# Mutating an antibody against the Tdi1 C-terminal domain

The target is a bacterial T6SS immunity protein Tdi1 C-terminal domain-containing protein.

Target sequence (residues unprefixed): MTVEGFQLIGQRPMVEAMPAWAPRFPQFDLVFGYSDLGHTFLVNSQSGECAVLHPYRAAAKGYGAFADPAEFADRVLREQGFADHVLRTEHVARIRDLLGPLAPEQVYIATPYPFLGGSEAPDTYDTGELWTFLELVAQAQQLR

Starting antibody Fv (heavy chain H:, light chain L:, each numbered sequentially): VH: QVQLQESGPGLVKPSETLSLTCTVSGFLVSRGHWHWVRQAPGKGLEWLGVILNGESTEYNTPFTSRLTISVDTSKNQFSLKLSSVTAADTAVYYCARFNIMGSSHWGQGTLVTVSS VL: EIVLTQSPDFQSVTPKEKVTITCRASQSVLMLLHWYQQKPDQSPKLLIKHATTLESGIPSRFSGSGSGTDFTLTINSLEAEDAATYYCQQNVLFPYTFGQGTKLEIK

Structure prediction before any mutation:
Amino acid sequence: MTVEGFQLIGQRPMVEAMPAWAPRFPQFDLVFGYSDLGHTFLVNSQSGECAVLHPYRAAAKGYGAFADPAEFADRVLREQGFADHVLRTEHVARIRDLLGPLAPEQVYIATPYPFLGGSEAPDTYDTGELWTFLELVAQAQQLR
Amino acid sequence: QVQLQESGPGLVKPSETLSLTCTVSGFLVSRGHWHWVRQAPGKGLEWLGVILNGESTEYNTPFTSRLTISVDTSKNQFSLKLSSVTAADTAVYYCARFNIMGSSHWGQGTLVTVSS
Amino acid sequence: EIVLTQSPDFQSVTPKEKVTITCRASQSVLMLLHWYQQKPDQSPKLLIKHATTLESGIPSRFSGSGSGTDFTLTINSLEAEDAATYYCQQNVLFPYTFGQGTKLEIK
């Protein structure tokens, strides 16, 4: 089992996988991975530009262009600052100790959502299917 | 998949402690959010509280001084204790699993009568 | 605490007619509003989750609408088996709360 806090997947159209988010970030068209906390990794299939979607902030942060998902993982996802502050690998380890390991395409979900005042204490998390989570949290943030 | 069943005494004397157990199958009780809900005869549903992943609890405001929810991981059960009961605590008690993803699983309910 | 107020408390309805039940929240519950059906001596049964999503196995005559503070459960052609008490429920913030219930009878 990896402890890196992310998974790379086969590239999927955002309009299929995460339809509530695709129109908000039209500069990206494919999703190719996710974190244990529900971040998603986006790419522009024409330019190679990559971004990370932050589900609780309804925002995507760009990282420039990369040749493929492996290069993005090596230069961004495995970088120590990203691992510490975005993937939050120590925080996720505490959640995993309480809730157990994730199945494929499952993520840890803050309950309540942080933008509703949730504390993100490790014992308050639940688990859920990534793509459903993304649609629910988008609905919760449509008023922003 | 996930199944829940309440058990415990159907009759409790006033001023004593109401104690119920929910047996969980198909999921580990140490994982998940486990709720208690009650319904007095002829009345609506009342949320009592929750235990989160076998650790922290949240209780509805009227019950904060009388209610304890706990887990027993060896038996895969979670429990409710409500102290200092009165006739107003007569109700059907349900254990349940909710999650934000829309899962909803309920026990069958057990009637507890508070009477001398 | 978020208070959910249902209307009406009680309604006697003829089979095949359309029934509308409302739920108003004292503050926004976003889309985290759910509808339950409860028949006598039974556990509550989830009908609609997240305001509009029909639960698997629930007949298509049930539908939900609304967001924020104002929500509606609709039964488009009432069946005799739909006689029950209906509750809205929010799970956006603790304490979780239920509406007071709406009892439907067939007449």

All structures here are computed rather than measured, so read every effect on binding as a prediction.

## H:F98K + L:M31H

Gain, loss or no change from H:F98K + L:M31H?

Result: A predicted loss, so the starting design remains the baseline.

H:F98 grazes D126, whereas lysine finds no lasting contact. L:H31 rests more fully against Q139, and the H:I100 backbone gains a hydrogen bond to D126. Losing the phenylalanine ring may outweigh these additions, but either mutation could be responsible.

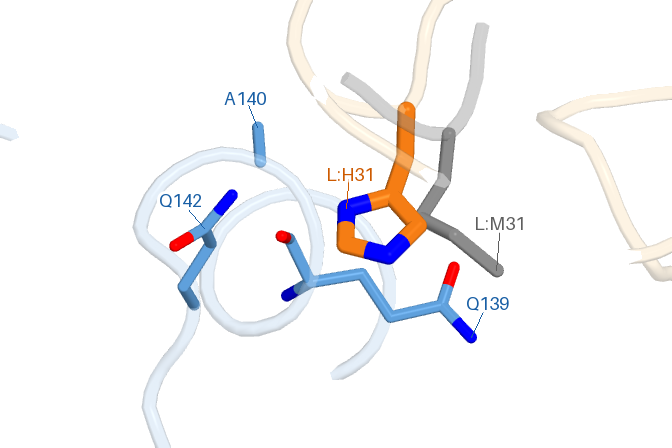
L:M31H near Q139, A140 and Q142, with the old side chain gray, the new one orange and target residues blue. The close-ups each come from a single predicted structure, whose polar contacts are dashed; only those that persist from model to model count as bonds in the text.

## H:S56D

Where does H:S56D stand relative to the baseline?

Result: Far behind in predicted binding.

This CDR-H2 serine hydrogen-bonds to D123 through both backbone and side chain. The mutant has no reliable bound structure, plausibly because aspartate replaces a hydrogen-bond donor with a charge that repels D123.

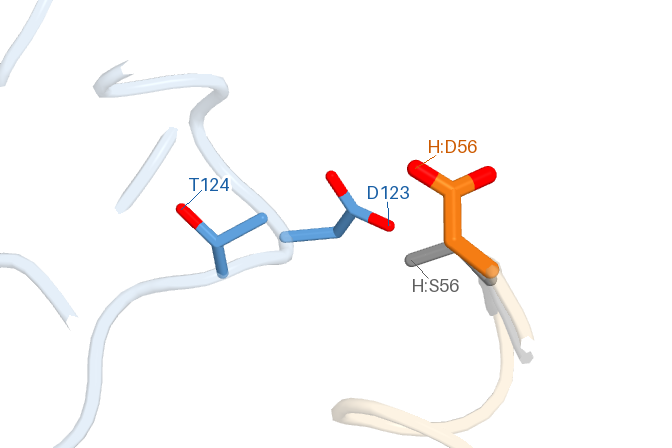
H:S56D beside target D123 and T124.

## H:M101Y

True or false: would H:M101Y favor binding?

Result: False; it is predicted to disfavor binding strongly.

The CDR-H3 methionine nestles among I109, G128, T132, F133 and L136. With tyrosine, the antibody cannot be placed confidently. This largely hydrophobic patch probably accommodates a flexible chain better than a rigid, polar-tipped ring.

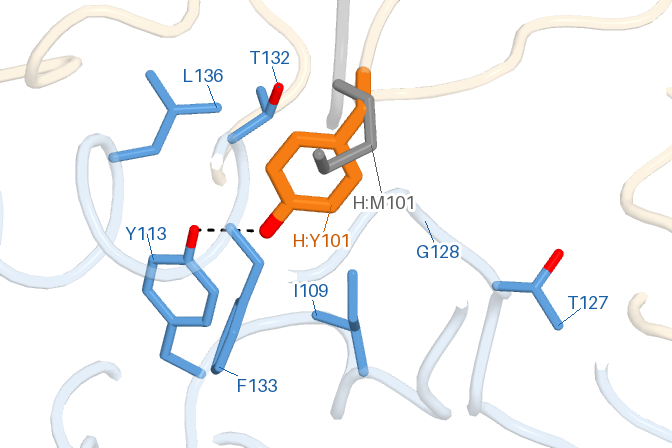
H:M101Y among target residues including I109, T132, F133 and L136.

## L:L30F

Would L:L30F make the complex more or less stable?

Result: More stable, as modeled. This mutant becomes the baseline.

Both CDR-L1 side chains touch L116 and A140, but phenylalanine may cover that nonpolar surface better. Nearby, L:M31 settles against Q139 and L:L93 against P112, while L:V92 loses its packing with L116.

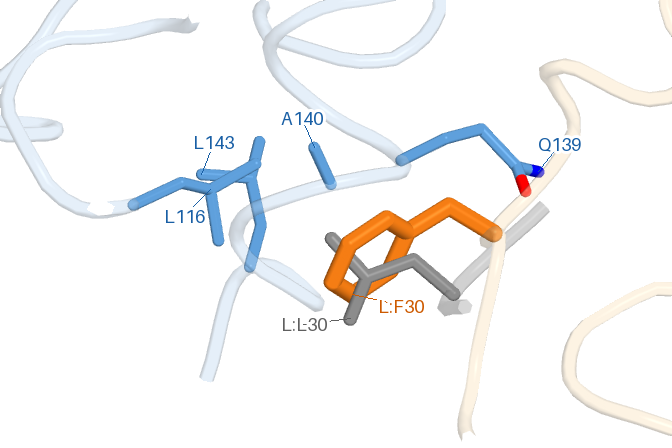
L:L30F with target L116, Q139, A140 and L143.

## H:N99K + H:I100Y

Is it true that H:N99K + H:I100Y changes binding very little?

Result: True, by prediction. The baseline stays.

In CDR-H3, lysine trades asparagine's hydrogen bond to D126 for a salt bridge and adds hydrogen bonds to T127. Tyrosine keeps isoleucine's Y113 contact, reaches I109, T111 and D126, and bonds to D126 through its backbone. The cost of burying polar groups may cancel these extra contacts.

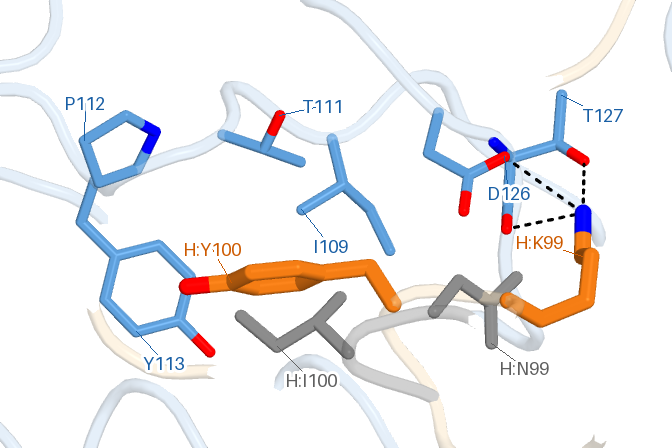
H:N99K + H:I100Y with target I109, T111, Y113, D126 and T127.

## H:R31L + H:N53Y

Does H:R31L + H:N53Y bring a gain, a loss or no change?

Result: A large predicted loss.

Both original residues lean on L99. H:R31 also hydrogen-bonds to its backbone, and H:N53 to the backbones of D123 and Y125. The mutant yields no trustworthy pose, perhaps because those bonds are disrupted, though the two mutations' effects cannot be separated.

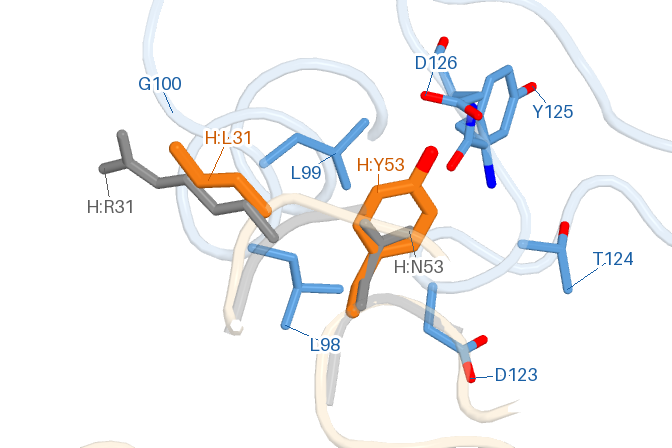
H:R31L + H:N53Y laid onto the earlier design's pose, near target L99, D123 and Y125.

## L:Y96N

How does L:Y96N compare with the baseline?

Result: Level in predicted binding, and not carried forward.

This CDR-L3 tyrosine only brushes T111, and asparagine makes no persistent contact. The ring apparently contributes little to the interface.

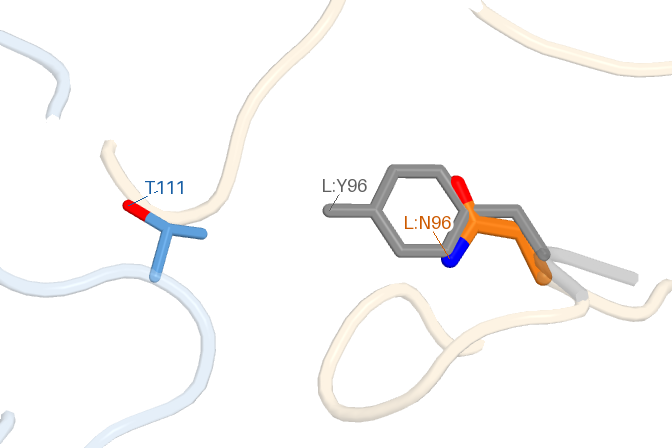
L:Y96N near target T111.

## L:L93V

True or false: does L:L93V help binding?

Result: False; predicted binding is essentially unaffected, and leucine stays.

Leucine in CDR-L3 rests on P112, while the shorter valine just skims P112 and L116. Close packing here seems dispensable, although a new hydrogen bond from H:N99 to the T127 backbone could be compensating.

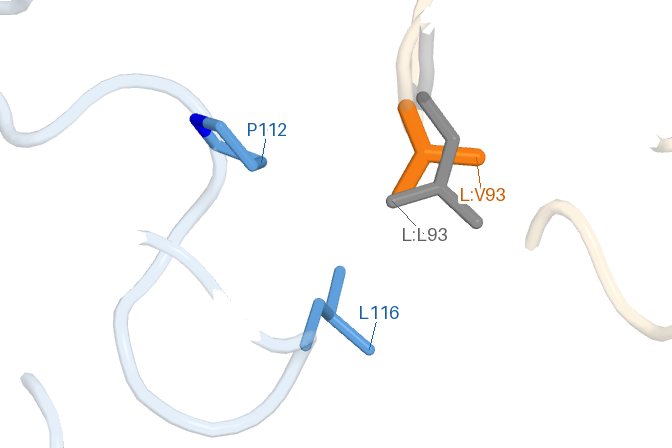
L:L93V beside target P112 and L116.

## H:H33W

With H:H33W, would the complex be more or less stable?

Result: Far less stable, as modeled.

Like the CDR-H1 histidine, tryptophan lies against T111 and D126 and hydrogen-bonds to the Y125 backbone. The contacts therefore don't explain the drop; the double ring may simply be too bulky.

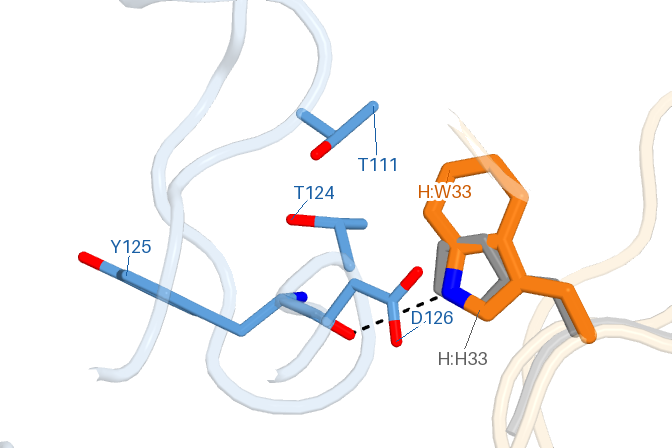
H:H33W with target T111, T124, Y125 and D126.

## H:H33F

Is it true that H:H33F leaves binding nearly unchanged?

Result: False; predicted binding improves, and H:F33 joins the baseline.

Phenylalanine gives up the hydrogen bond to Y125 and packs against that residue instead, keeping T111 and D126. A single nonpolar ring may fill this space at a lower cost in shedding water than histidine pays.

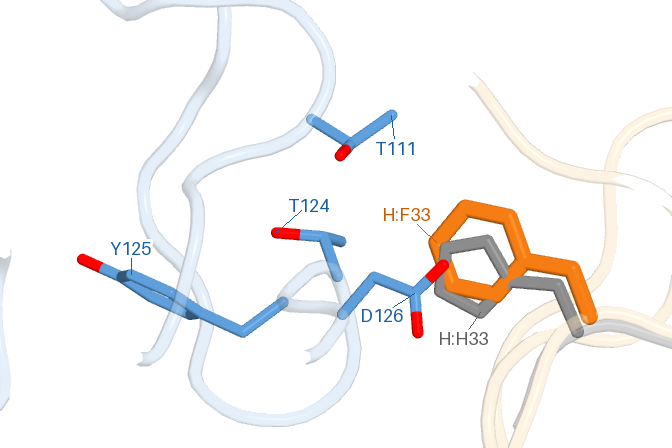
H:H33F with target T111, T124, Y125 and D126.

## H:N99H

Gain, loss or no change from H:N99H?

Result: A predicted loss.

Asparagine touches and hydrogen-bonds to D126. Histidine bonds to the T127 backbone instead, while H:I100 picks up packing with D126. A polar link to D126 seems to matter, which fits the earlier lysine mutant keeping one and holding level.

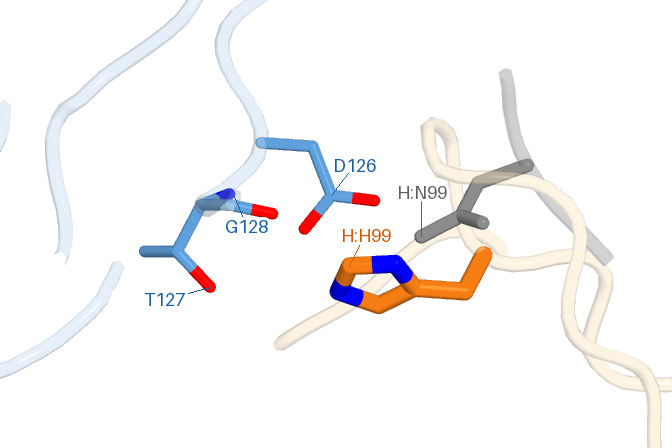
H:N99H near target D126, T127 and G128.

## H:R31N

Where does H:R31N stand against the baseline?

Result: Behind in predicted binding.

Asparagine preserves both the packing on L99 and the hydrogen bond to its backbone, so the contacts offer no explanation. Arginine's reach or charge may help at this CDR-H1 position.

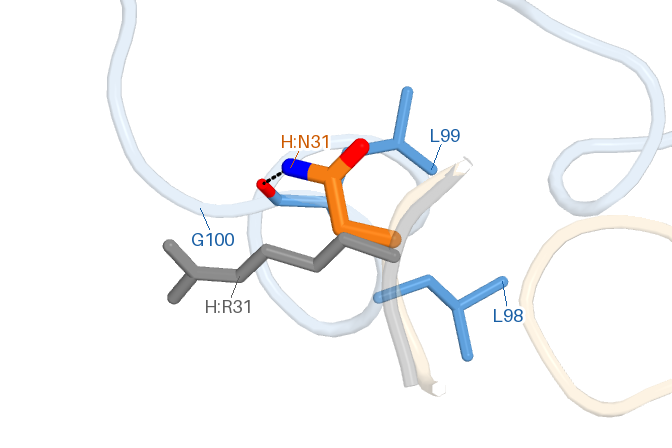
H:R31N beside target L98, L99 and G100.

## L:S28R

True or false: would L:S28R favor binding?

Result: False; computed binding is about the same, so serine stays.

This CDR-L1 serine has no regular partner on the target. Arginine reaches Q142, touching it and forming a hydrogen bond, but that bond may be worth little more than the ones to water it replaces.

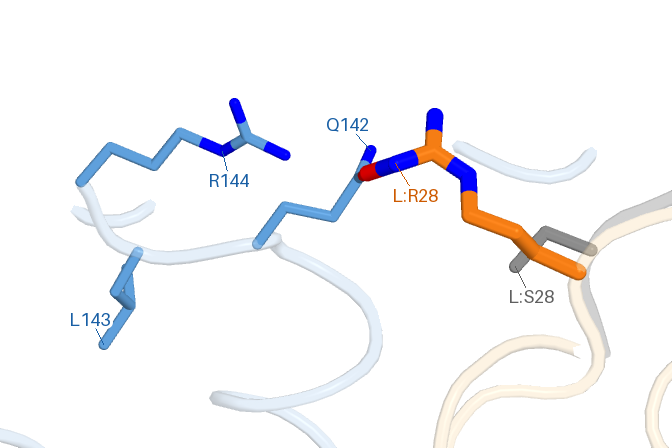
L:S28R near target Q142, L143 and R144.

## H:L52K + L:V92W

Would H:L52K + L:V92W leave the complex more or less stable?

Result: Much less stable, by prediction.

H:L52 sits against T124, and L:V92 lightly touches P112 and L116. The mutant's placement is uncertain. Lysine could bury a charge or tryptophan could crowd the interface, but neither is tested alone.

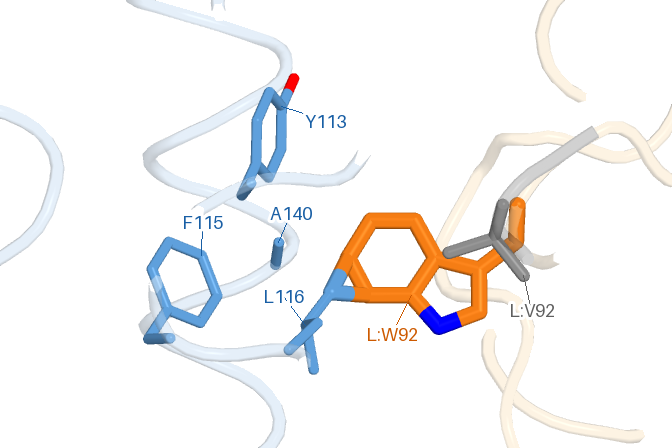
L:V92W with target Y113, F115, L116 and A140.

## H:F33Q + L:H50F

Is it true that H:F33Q + L:H50F makes little difference?

Result: False; predicted binding deteriorates sharply.

Glutamine only grazes T111, T124 and D126, where the ring packs against T111, Y125 and D126. In CDR-L2, L:F50 keeps histidine's L136 contact, and elsewhere L:L93 gains L116. Lost packing at H:33 is the likelier cause, though it isn't isolated.

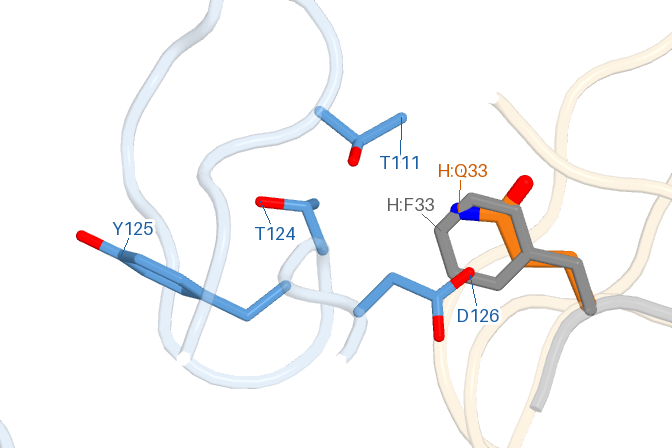
H:F33Q with target T111, T124, Y125 and D126.

## H:E55R + H:S103I

Is H:E55R + H:S103I a gain, a loss or neither?

Result: A predicted gain. Both mutations enter the baseline.

In CDR-H2, arginine lies against L98 and D123 just as glutamate does, but its positive charge should suit D123 better. Neither serine nor isoleucine at H:103 holds a contact with the target. An indirect effect on CDR-H3 remains possible, so the credit belongs to the pair.

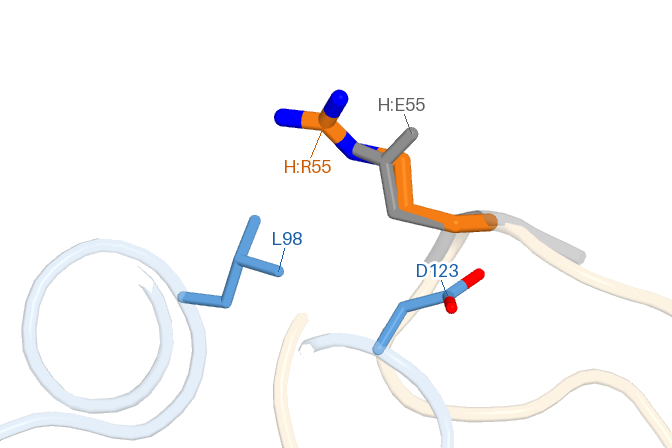
H:E55R beside target L98 and D123.

## L:F30W + L:F94V

Where does L:F30W + L:F94V land relative to the baseline?

Result: Far behind in predicted binding.

Tryptophan keeps L116 but loses A140. Valine drops L:F94's faint touch on P112, and L:L93 also stops packing there. An oversized ring at L:30, weaker support for CDR-L3, or both could be responsible.

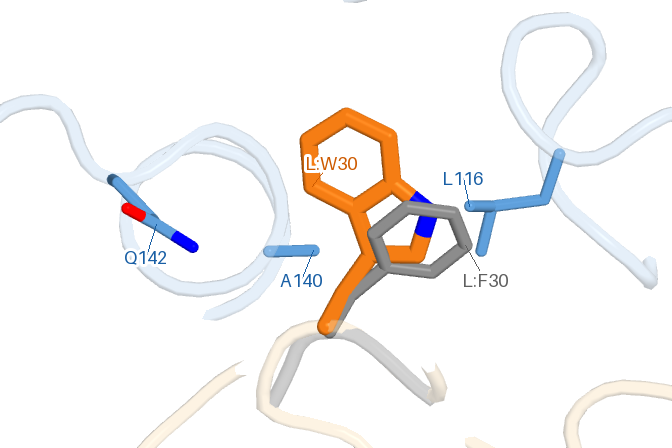
L:F30W near target L116, A140 and Q142, with the old binder laid onto the new pose.

## The final design

The best design carries H:H33F + H:E55R + H:S103I + L:L30F. Its interface is modeled with confidence, and its predicted binding is far better than the starting design's.

Final sequence: VH: QVQLQESGPGLVKPSETLSLTCTVSGFLVSRGFWHWVRQAPGKGLEWLGVILNGRSTEYNTPFTSRLTISVDTSKNQFSLKLSSVTAADTAVYYCARFNIMGISHWGQGTLVTVSS VL: EIVLTQSPDFQSVTPKEKVTITCRASQSVFMLLHWYQQKPDQSPKLLIKHATTLESGIPSRFSGSGSGTDFTLTINSLEAEDAATYYCQQNVLFPYTFGQGTKLEIK

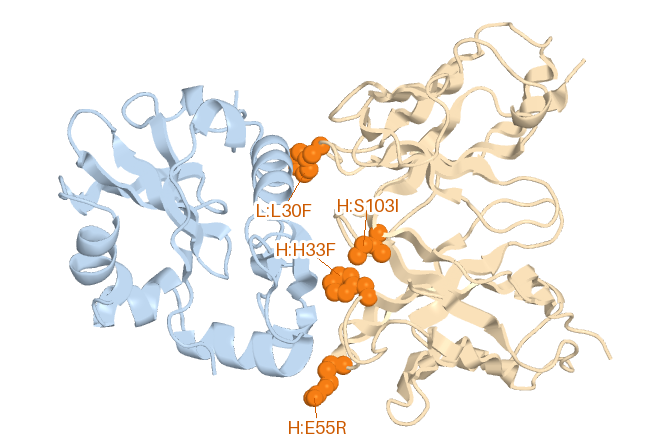
The whole final complex, target pale blue and binder pale orange, with side chains that differ from the start as orange spheres.

## What this target wants from a binder

The predictions favor nonpolar side chains of well-matched size: phenylalanine at H:33 against T111, Y125 and D126, phenylalanine at L:30 against L116 and A140, and flexible methionine at H:101 against I109, G128 and T132.

Around these, they favor polar partners for the target's aspartates and backbone: H:S56 for D123, H:N99 for D126, H:R31 for the L99 backbone, and probably H:N53 for the backbones of D123 and Y125. Arginine at H:55 and leucine at H:52 also look suitable, though that evidence comes from paired mutations.

They argue against aspartate at H:56, tryptophan at H:33 and tyrosine at H:101, and less certainly against tryptophan at L:30 or L:92. The changes tried at L:28, L:93 and L:96 matter little. Throughout, predicted binding seems to depend more on matching size and charge than on adding contacts.